# Recognizing the helical face of a Rhizobium DUF2249 protein

A surface that mixes rings with polar side chains poses a chemical problem: a binder must cover the nonpolar parts without stranding charges or hydrogen-bonding groups. The site on this DUF2249 domain-containing protein from Rhizobium is such a surface, built from prolines, tyrosines, arginines and their neighbors. All structures here are models, so every effect on binding is a prediction rather than a measurement.

Target sequence: MSEAQTQASEVSHVDVRTLHPGERHPKIFGTLHTLTPGGVLHITSGYEPRPLQYQLETALPGKFSWEYLEQRPEIWRVEITRLRRR

The starting design, a 92-residue minibinder: MDERFKRFLDKLQEILGEKFGIYLEVVEVNGKYVPFVHRRNKMVHKEVNSEEDIIDAIIELLEIIDKILGDNEAEKAIKEVKREYEEYLKSQ

In silico complex, binder last:
């Protein structure tokens, strides 16, 4: 491990419920691109964001972690953390 | 994905959401396309290899989610998808 794990508290937020469908992907991935290692994105959605999870796990394996913060029928919240290179 | 087709999919997402409470999202992953159809607490998806297969996949997924939920909403949604796609094809 050549770099310190010092990037705490950087939390970006995207509420996809407020976005037009065509704006969601550019906003989410644009934000993910800005994260430093240890950086965090919180997603809020009106339904389980499985399409995004599928993309991250399939196209970018090992780059991000995925943790549910809220799993209710009308509101889903996810914490996505940019992982350090292993 | 072709930009005109992407705008068509965006229109379809709005129609399905507004008229039927059905959420459609299509993601592109590793050169393939993956439509997701979500209604109530059920979500189904299917991976297809080409852009031309996306609409047929959406129709299949609508049929599947109708069987899961046991109501008739997908039948009306399927007719709407077919009508909109026929109109899209004529305008090319």
């Amino acid at each position: 491990m050549s770099e310190a794990q010092t990037q705490a508290s950087e939390v970006s937020h995207v509420d996809v419920r407020t976005l037009h469908p065509g704006e969601r992907h550019p906003k989410i991935f644009g934000t993910l691109h800005t994260l430093t290692p240890g950086g965090v994105l919180h997603i809020t959605s009106g339904y389980e964001p499985r399409p995004l999870q599928y993309q991250l796990e399939t196209a970018l394996p090992g780059k991000f972690s995925w943790e549910y913060l809220e799993q209710r029928p009308e509101i889903w919240r996810v914490e996505i953390t940019r992982l350090r290179r292993r | 994905m072709d930009e005109r087709f992407k705008r068509f999919l965006d229109k379809l997402q709005e129609i399905l959401g507004e008229k039927f409470g059905i959420y459609l999202e299509v993601v592109e992953v590793n050169g393939k396309y993956v439509p997701f159809v979500h209604r109530r607490n059920k979500m189904v998806h299917k991976e297809v290899n080409s852009e031309e297969d996306i609409i047929d996949a959406i129709i299949e997924l609508l049929e599947i989610i109708d069987k899961i939920l046991g109501d008739n909403e997908a039948e009306k949604a399927i007719k709407e998808v077919k009508r909109e796609y026929e109109e899209y094809l004529k305008s090319q």

The target presents P21, G22, R24, R50, P51, Y54, Q55, T58 and A59 on helices, and H20, Y47 and E48 on loops. The binder meets them mainly with three strands and its first helix. Each variant is made from, and compared with, the incumbent, the best design so far. Edits always name binder residues.

## The strands and the first helix

The first variant, F36L, comes out behind in the prediction. On the binder's second strand, F36 lies against the target's R50, P51 and Y54, whereas the leucine variant cannot be placed reliably. A flat aromatic ring can stack against arginine, proline and tyrosine alike, and leucine probably cannot reproduce that fit.

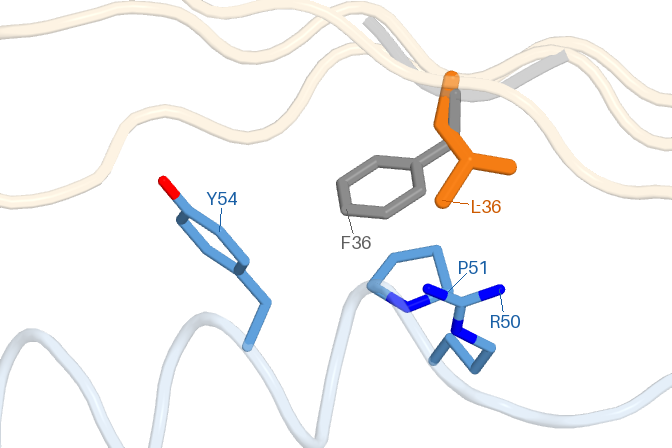
F36L laid onto the earlier design's pose, with the old side chain gray, the new one orange and the target's R50, P51 and Y54 blue. In every panel, a dashed line is a polar contact in that particular model; some don't hold up in repeat predictions, and the text doesn't count them.

D10E leaves the prediction about level. In the first helix, D10 only grazes the target's G22. The longer glutamate reaches it properly, but that contact apparently adds little.

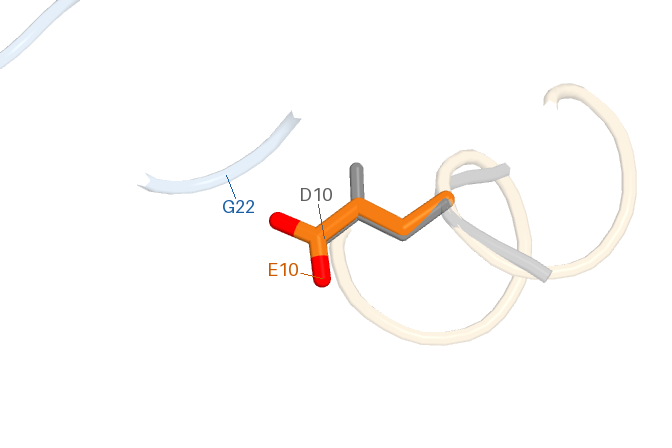
D10E beside the target's G22.

With V27I and V29L together, the design is expected to be a weaker binder. On the first strand, V27 touches the target's P51 and Q55, while V29 nestles among Y54, Q55, T58 and A59. The variant has no dependable pose. Each edit adds a carbon, which suggests crowding, though either could be responsible.

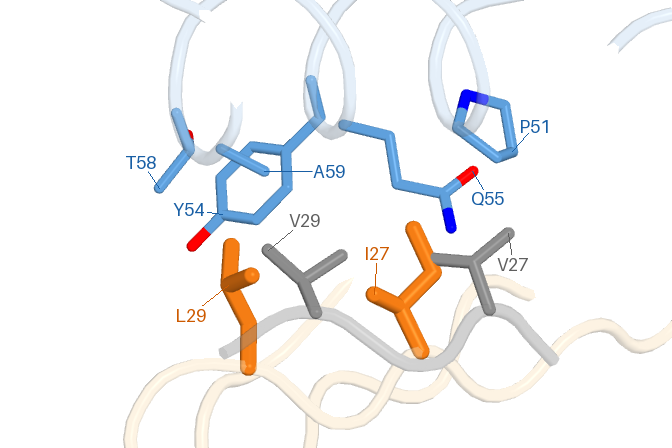
V27I and V29L with the target's P51, Y54, Q55, T58 and A59.

The pair E25Y and F36V falls behind in the prediction. The binder's E25 and F36 both originally contact the target's P51, and the variant's position on the target is uncertain. A new ring on the first strand does not appear to compensate for the one removed from the second.

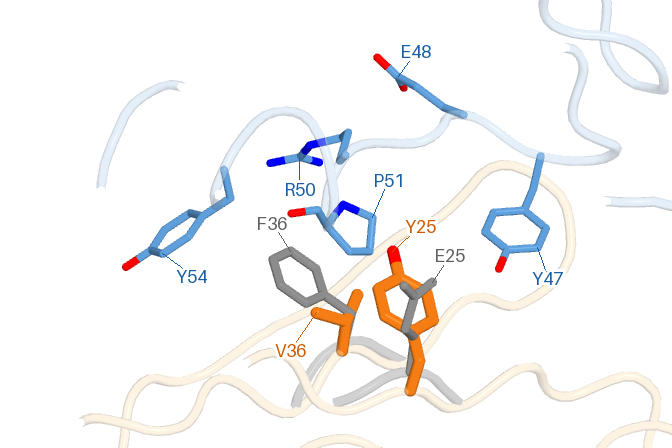
E25Y and F36V laid onto the earlier design's pose, with the target's Y47, E48, R50, P51 and Y54.

Combining D10A with F36Y also gives a weaker predicted binder, with no trustworthy pose. Alanine removes only a marginal contact with the target's G22. Tyrosine keeps the ring facing R50, P51 and Y54 but adds a hydroxyl, which may lack room or a partner, although this variant does not separate the edits.

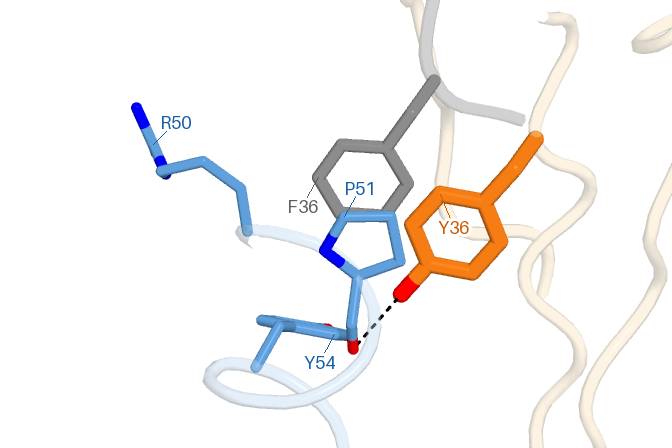
F36Y with the target's R50, P51 and Y54.

Q13N with V27A comes out behind in the prediction. Q13 in the first helix only brushes the target's P21, whereas V27 rests on P51 and Q55. The model finds no settled arrangement once both are shortened. Lost nonpolar surface at binder position 27 is a plausible cause, but it is not isolated.

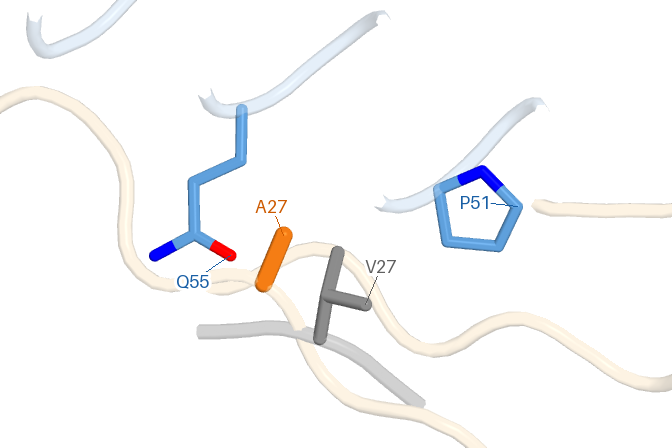
V27A with the target's P51 and Q55.

Predicted binding is essentially unchanged by Y23E plus E25D. Both lie on the first strand and keep their partners: glutamate succeeds tyrosine against the target's Y47, and aspartate stays against P51. Neither contact seems to depend on the original side chain.

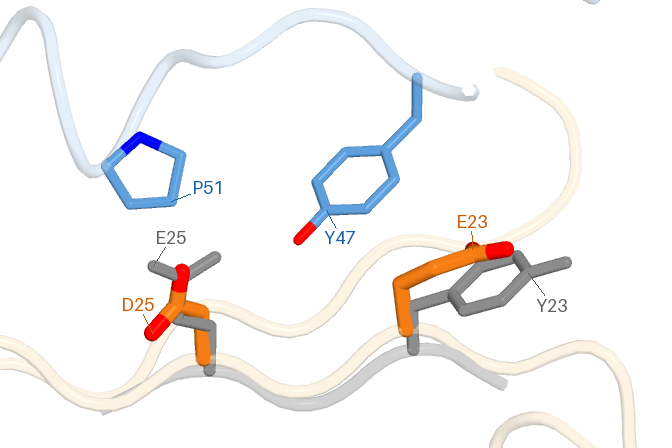
Y23E and E25D with the target's Y47 and P51.

E14S makes no clear difference to the prediction. The helical E14 hydrogen-bonds to the target's H20, while serine has no lasting contact. That bond may be worth little because water can satisfy both groups instead.

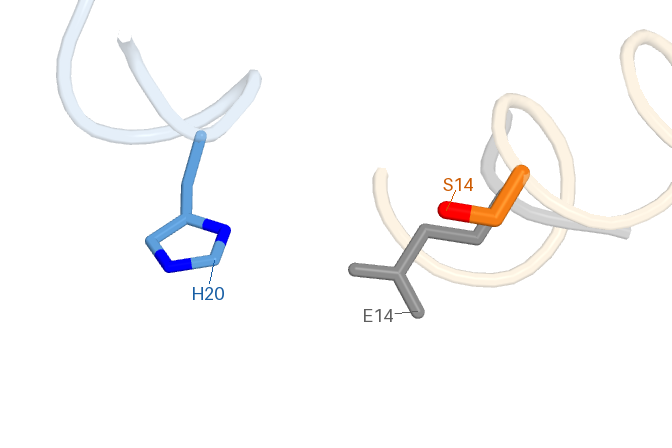
E14S near the target's H20.

A variant carrying E25V and F36V is expected to bind more weakly. Valine suits a strand, but it is much shorter than the glutamate that touches the target's P51 or the phenylalanine that spans R50, P51 and Y54. No reliable complex emerges.

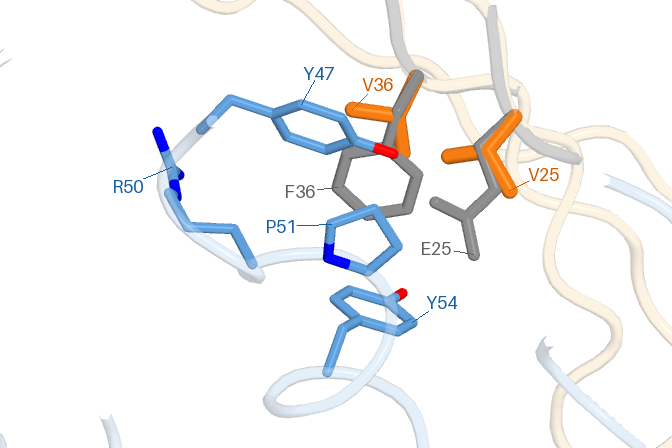
E25V and F36V laid onto the earlier design's pose, with the target's Y47, R50, P51 and Y54.

D10A with Q13A comes out about even in the prediction. The faint contacts with the target's G22 and P21 disappear at no evident cost. This tolerance points to F36Y as the likely liability in its earlier pairing with D10A.

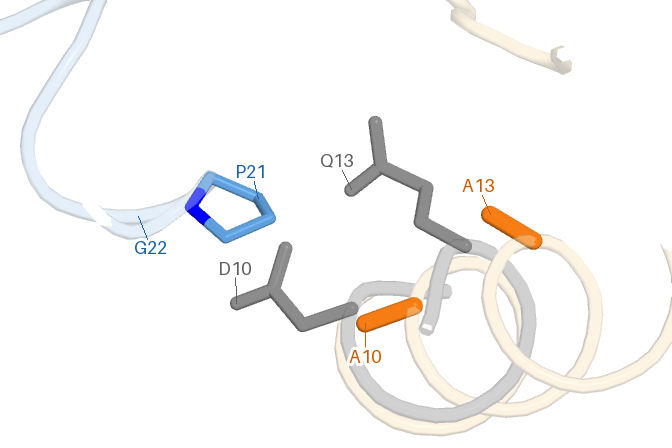
D10A and Q13A near the target's P21 and G22.

F36H together with M43Q yields a weaker expected binder, whose docking is unresolved. F36 and the third strand's M43 both originally lie against the target's R50. The replacements are more polar and probably costlier to bury, though their separate effects are unknown.

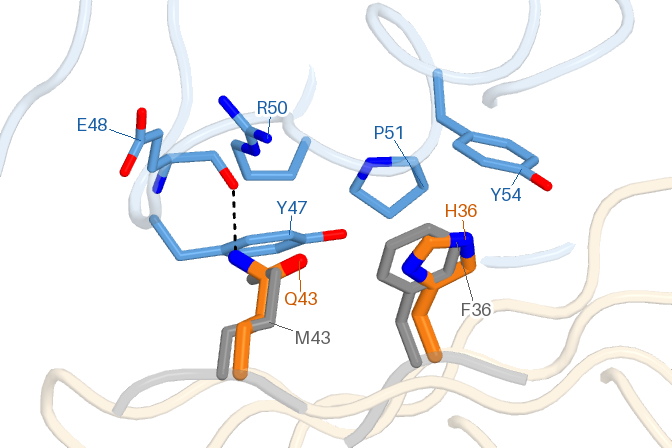
F36H and M43Q with the target's Y47, E48, R50, P51 and Y54.

E25V alone holds level in the prediction. Valine touches the target's P51 as glutamate does, which implicates F36V in the earlier double valine variant. The starting design is still the incumbent.

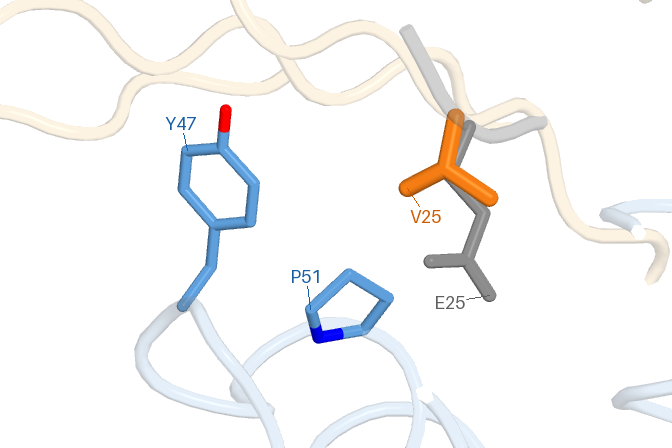
E25V with the target's Y47 and P51.

## The P21–G22 patch and Y54

D10Y comes out ahead in the prediction. Where aspartate skims the target's G22, tyrosine covers both P21 and G22. Glycine leaves the backbone accessible and proline offers a nonpolar ring, so a broad aromatic face plausibly gains what glutamate and alanine do not. This variant becomes the incumbent.

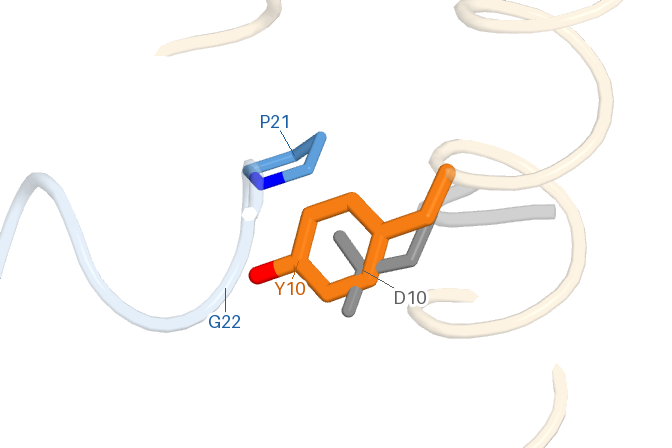
D10Y with the target's P21 and G22.

V34P is expected to weaken binding. V34 sits against the target's Y54, and with proline the complex is no longer well defined. Proline lacks a backbone NH and restricts the chain, so it may distort the second strand, which also carries F36.

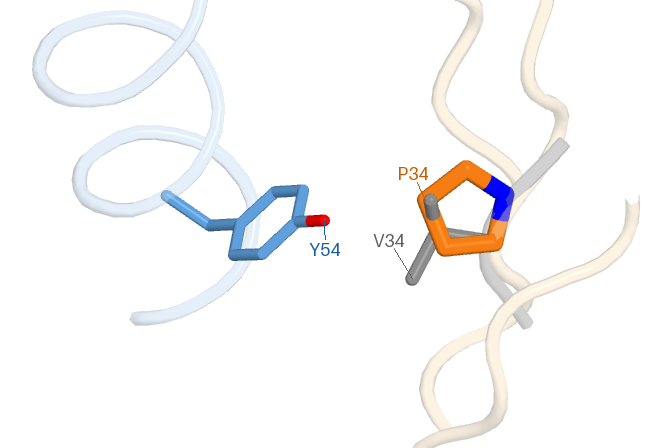
V34P with the target's Y54.

Y10K drops behind the incumbent in the prediction. The ring over the target's P21 and G22 gives way to a flexible, charged chain, and no convincing pose remains. Lost ring contact may be only part of the reason, since alanine is tolerated earlier. Positive charge may also be unwelcome near the target's R24.

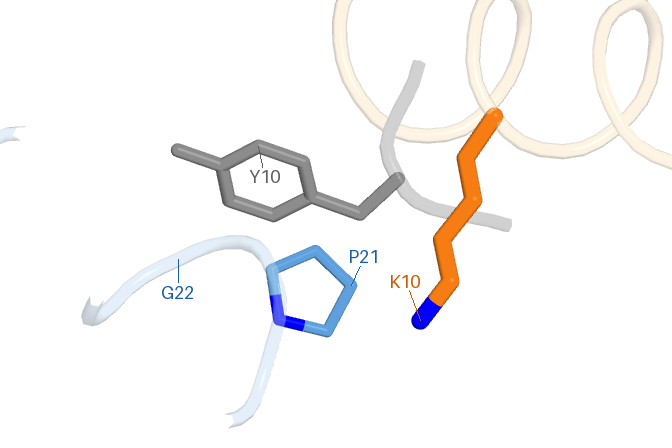
Y10K with the target's P21 and G22.

## Around the target's Y47, R24 and R50

With Y23H, the design is expected to be a stronger binder. In the incumbent, Y23 no longer makes steady contact with the target's Y47, but histidine does. The backbone of binder E28 also regains a hydrogen bond to the target's Q55, while binder E25 loses one to Y47. The smaller ring may let the strand seat better, and H23 is carried forward with Y10.

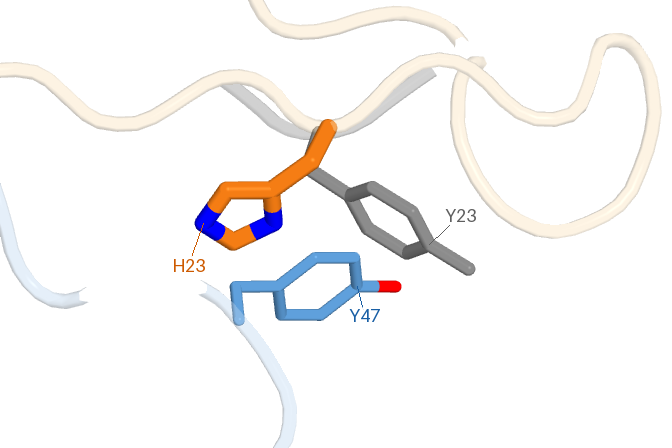
Y23H with the target's Y47.

E25Q combined with E47I comes out behind in the prediction. Glutamine still touches the target's P51, but isoleucine at the binder's loop position 47 replaces a hydrogen bond to the target's Y54 with nonpolar contact. Binder H45 loses touch with Y54, while binder H38 and M43 gain contacts with the target's Y47 and P51, respectively. Since position 25 tolerates valine, the lost hydrogen bond is the likelier cause, though unproven.

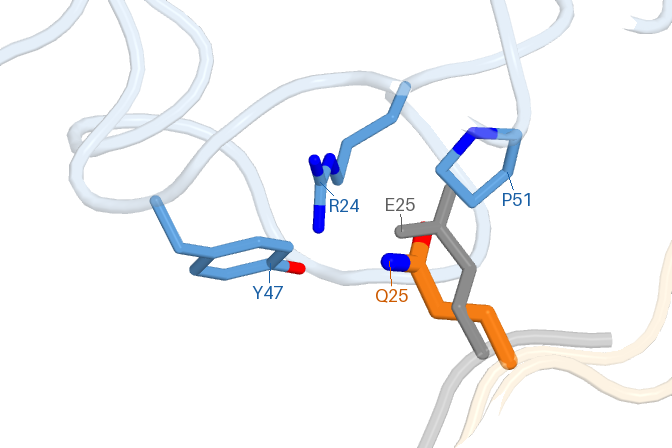
E25Q with the target's R24, Y47 and P51.

Q13E with E87L comes out far ahead in the prediction. Glutamine scarcely reaches the target's P21 and R24, whereas glutamate settles against P21 and forms a salt bridge with R24. Position 87, in the binder's third helix, has no steady target contact before or after. Elsewhere, binder E14 meets P21, E25 hydrogen-bonds to the target's Y47, and N30 bonds to the backbone of the target's T58, while H45 leaves Y54. Charge pairing is an attractive explanation, but an indirect effect of leucine cannot be excluded. Both edits join the incumbent.

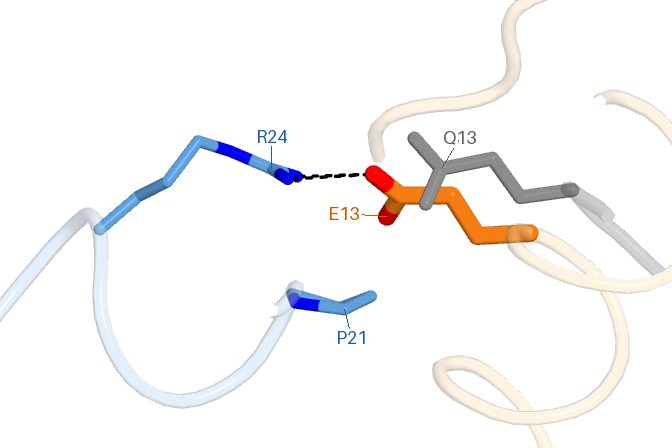
Q13E with the target's P21 and R24.

H38Q and M43I together give a stronger predicted binder. On the second strand, glutamine keeps histidine's contact with the target's Y47. On the third, methionine's contacts with the target's Y47, R50 and P51 give way to isoleucine's with E48 and R50, and binder E25 loses its hydrogen bond to Y47. These contacts do not clearly explain the gain, although branched isoleucine may steady the strand. Both edits are kept.

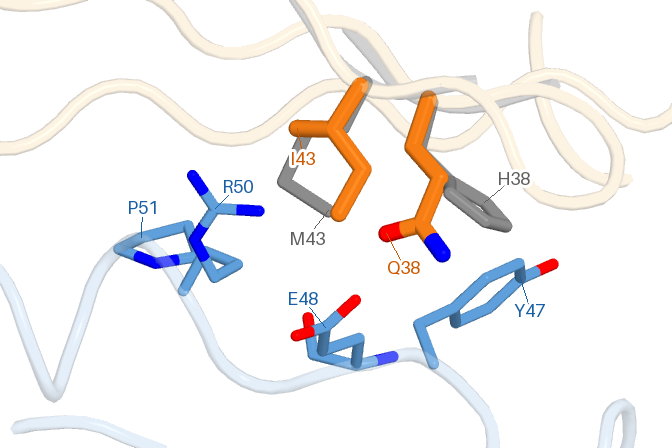
H38Q and M43I with the target's Y47, E48, R50 and P51.

## The interface as a whole

The best design overall carries D10Y, Q13E, Y23H, H38Q, M43I and E87L. It comes out far ahead of the start in the prediction, with a confidently modeled interface.

Final sequence: MDERFKRFLYKLEEILGEKFGIHLEVVEVNGKYVPFVQRRNKIVHKEVNSEEDIIDAIIELLEIIDKILGDNEAEKAIKEVKREYELYLKSQ

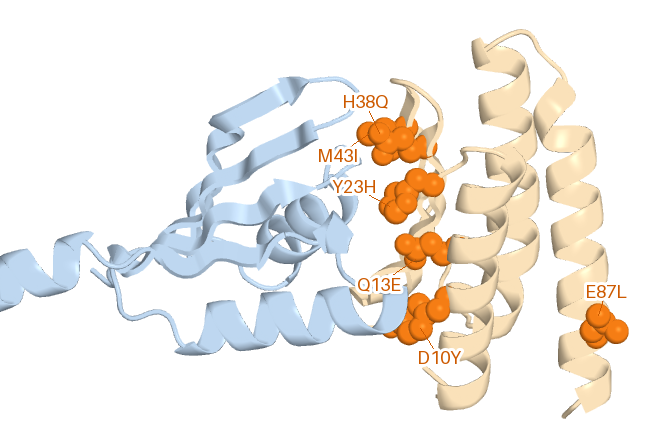
The final complex, with the target pale blue, the binder pale orange and side chains that differ from the start as orange spheres.

The predictions favor a nonpolar center on the binder's strands: F36 over the target's R50, P51 and Y54, with compact valines at 27, 29 and 34 along the same helix. Every variant that alters one of these fares worse, though only F36L and V34P are tested alone.

Around that center, the models favor an aromatic ring at binder position 10 over the target's P21 and G22, and histidine at 23 against the target's Y47. Glutamate at 13 facing the target's R24, and Q38 with I43 near its Y47, E48 and R50, are favored too, on evidence from paired edits. The binder's N30 and E47 supply hydrogen bonds to the target's T58 backbone and Y54. Binder positions 14 and 25 appear permissive in the starting design, although E25 also forms a salt bridge with R24 in the final one.

The predictions argue against replacing F36, resizing the first-strand valines, putting proline at 34 or lysine at 10, and, more tentatively, giving up the binder's polar contact with the target's Y54.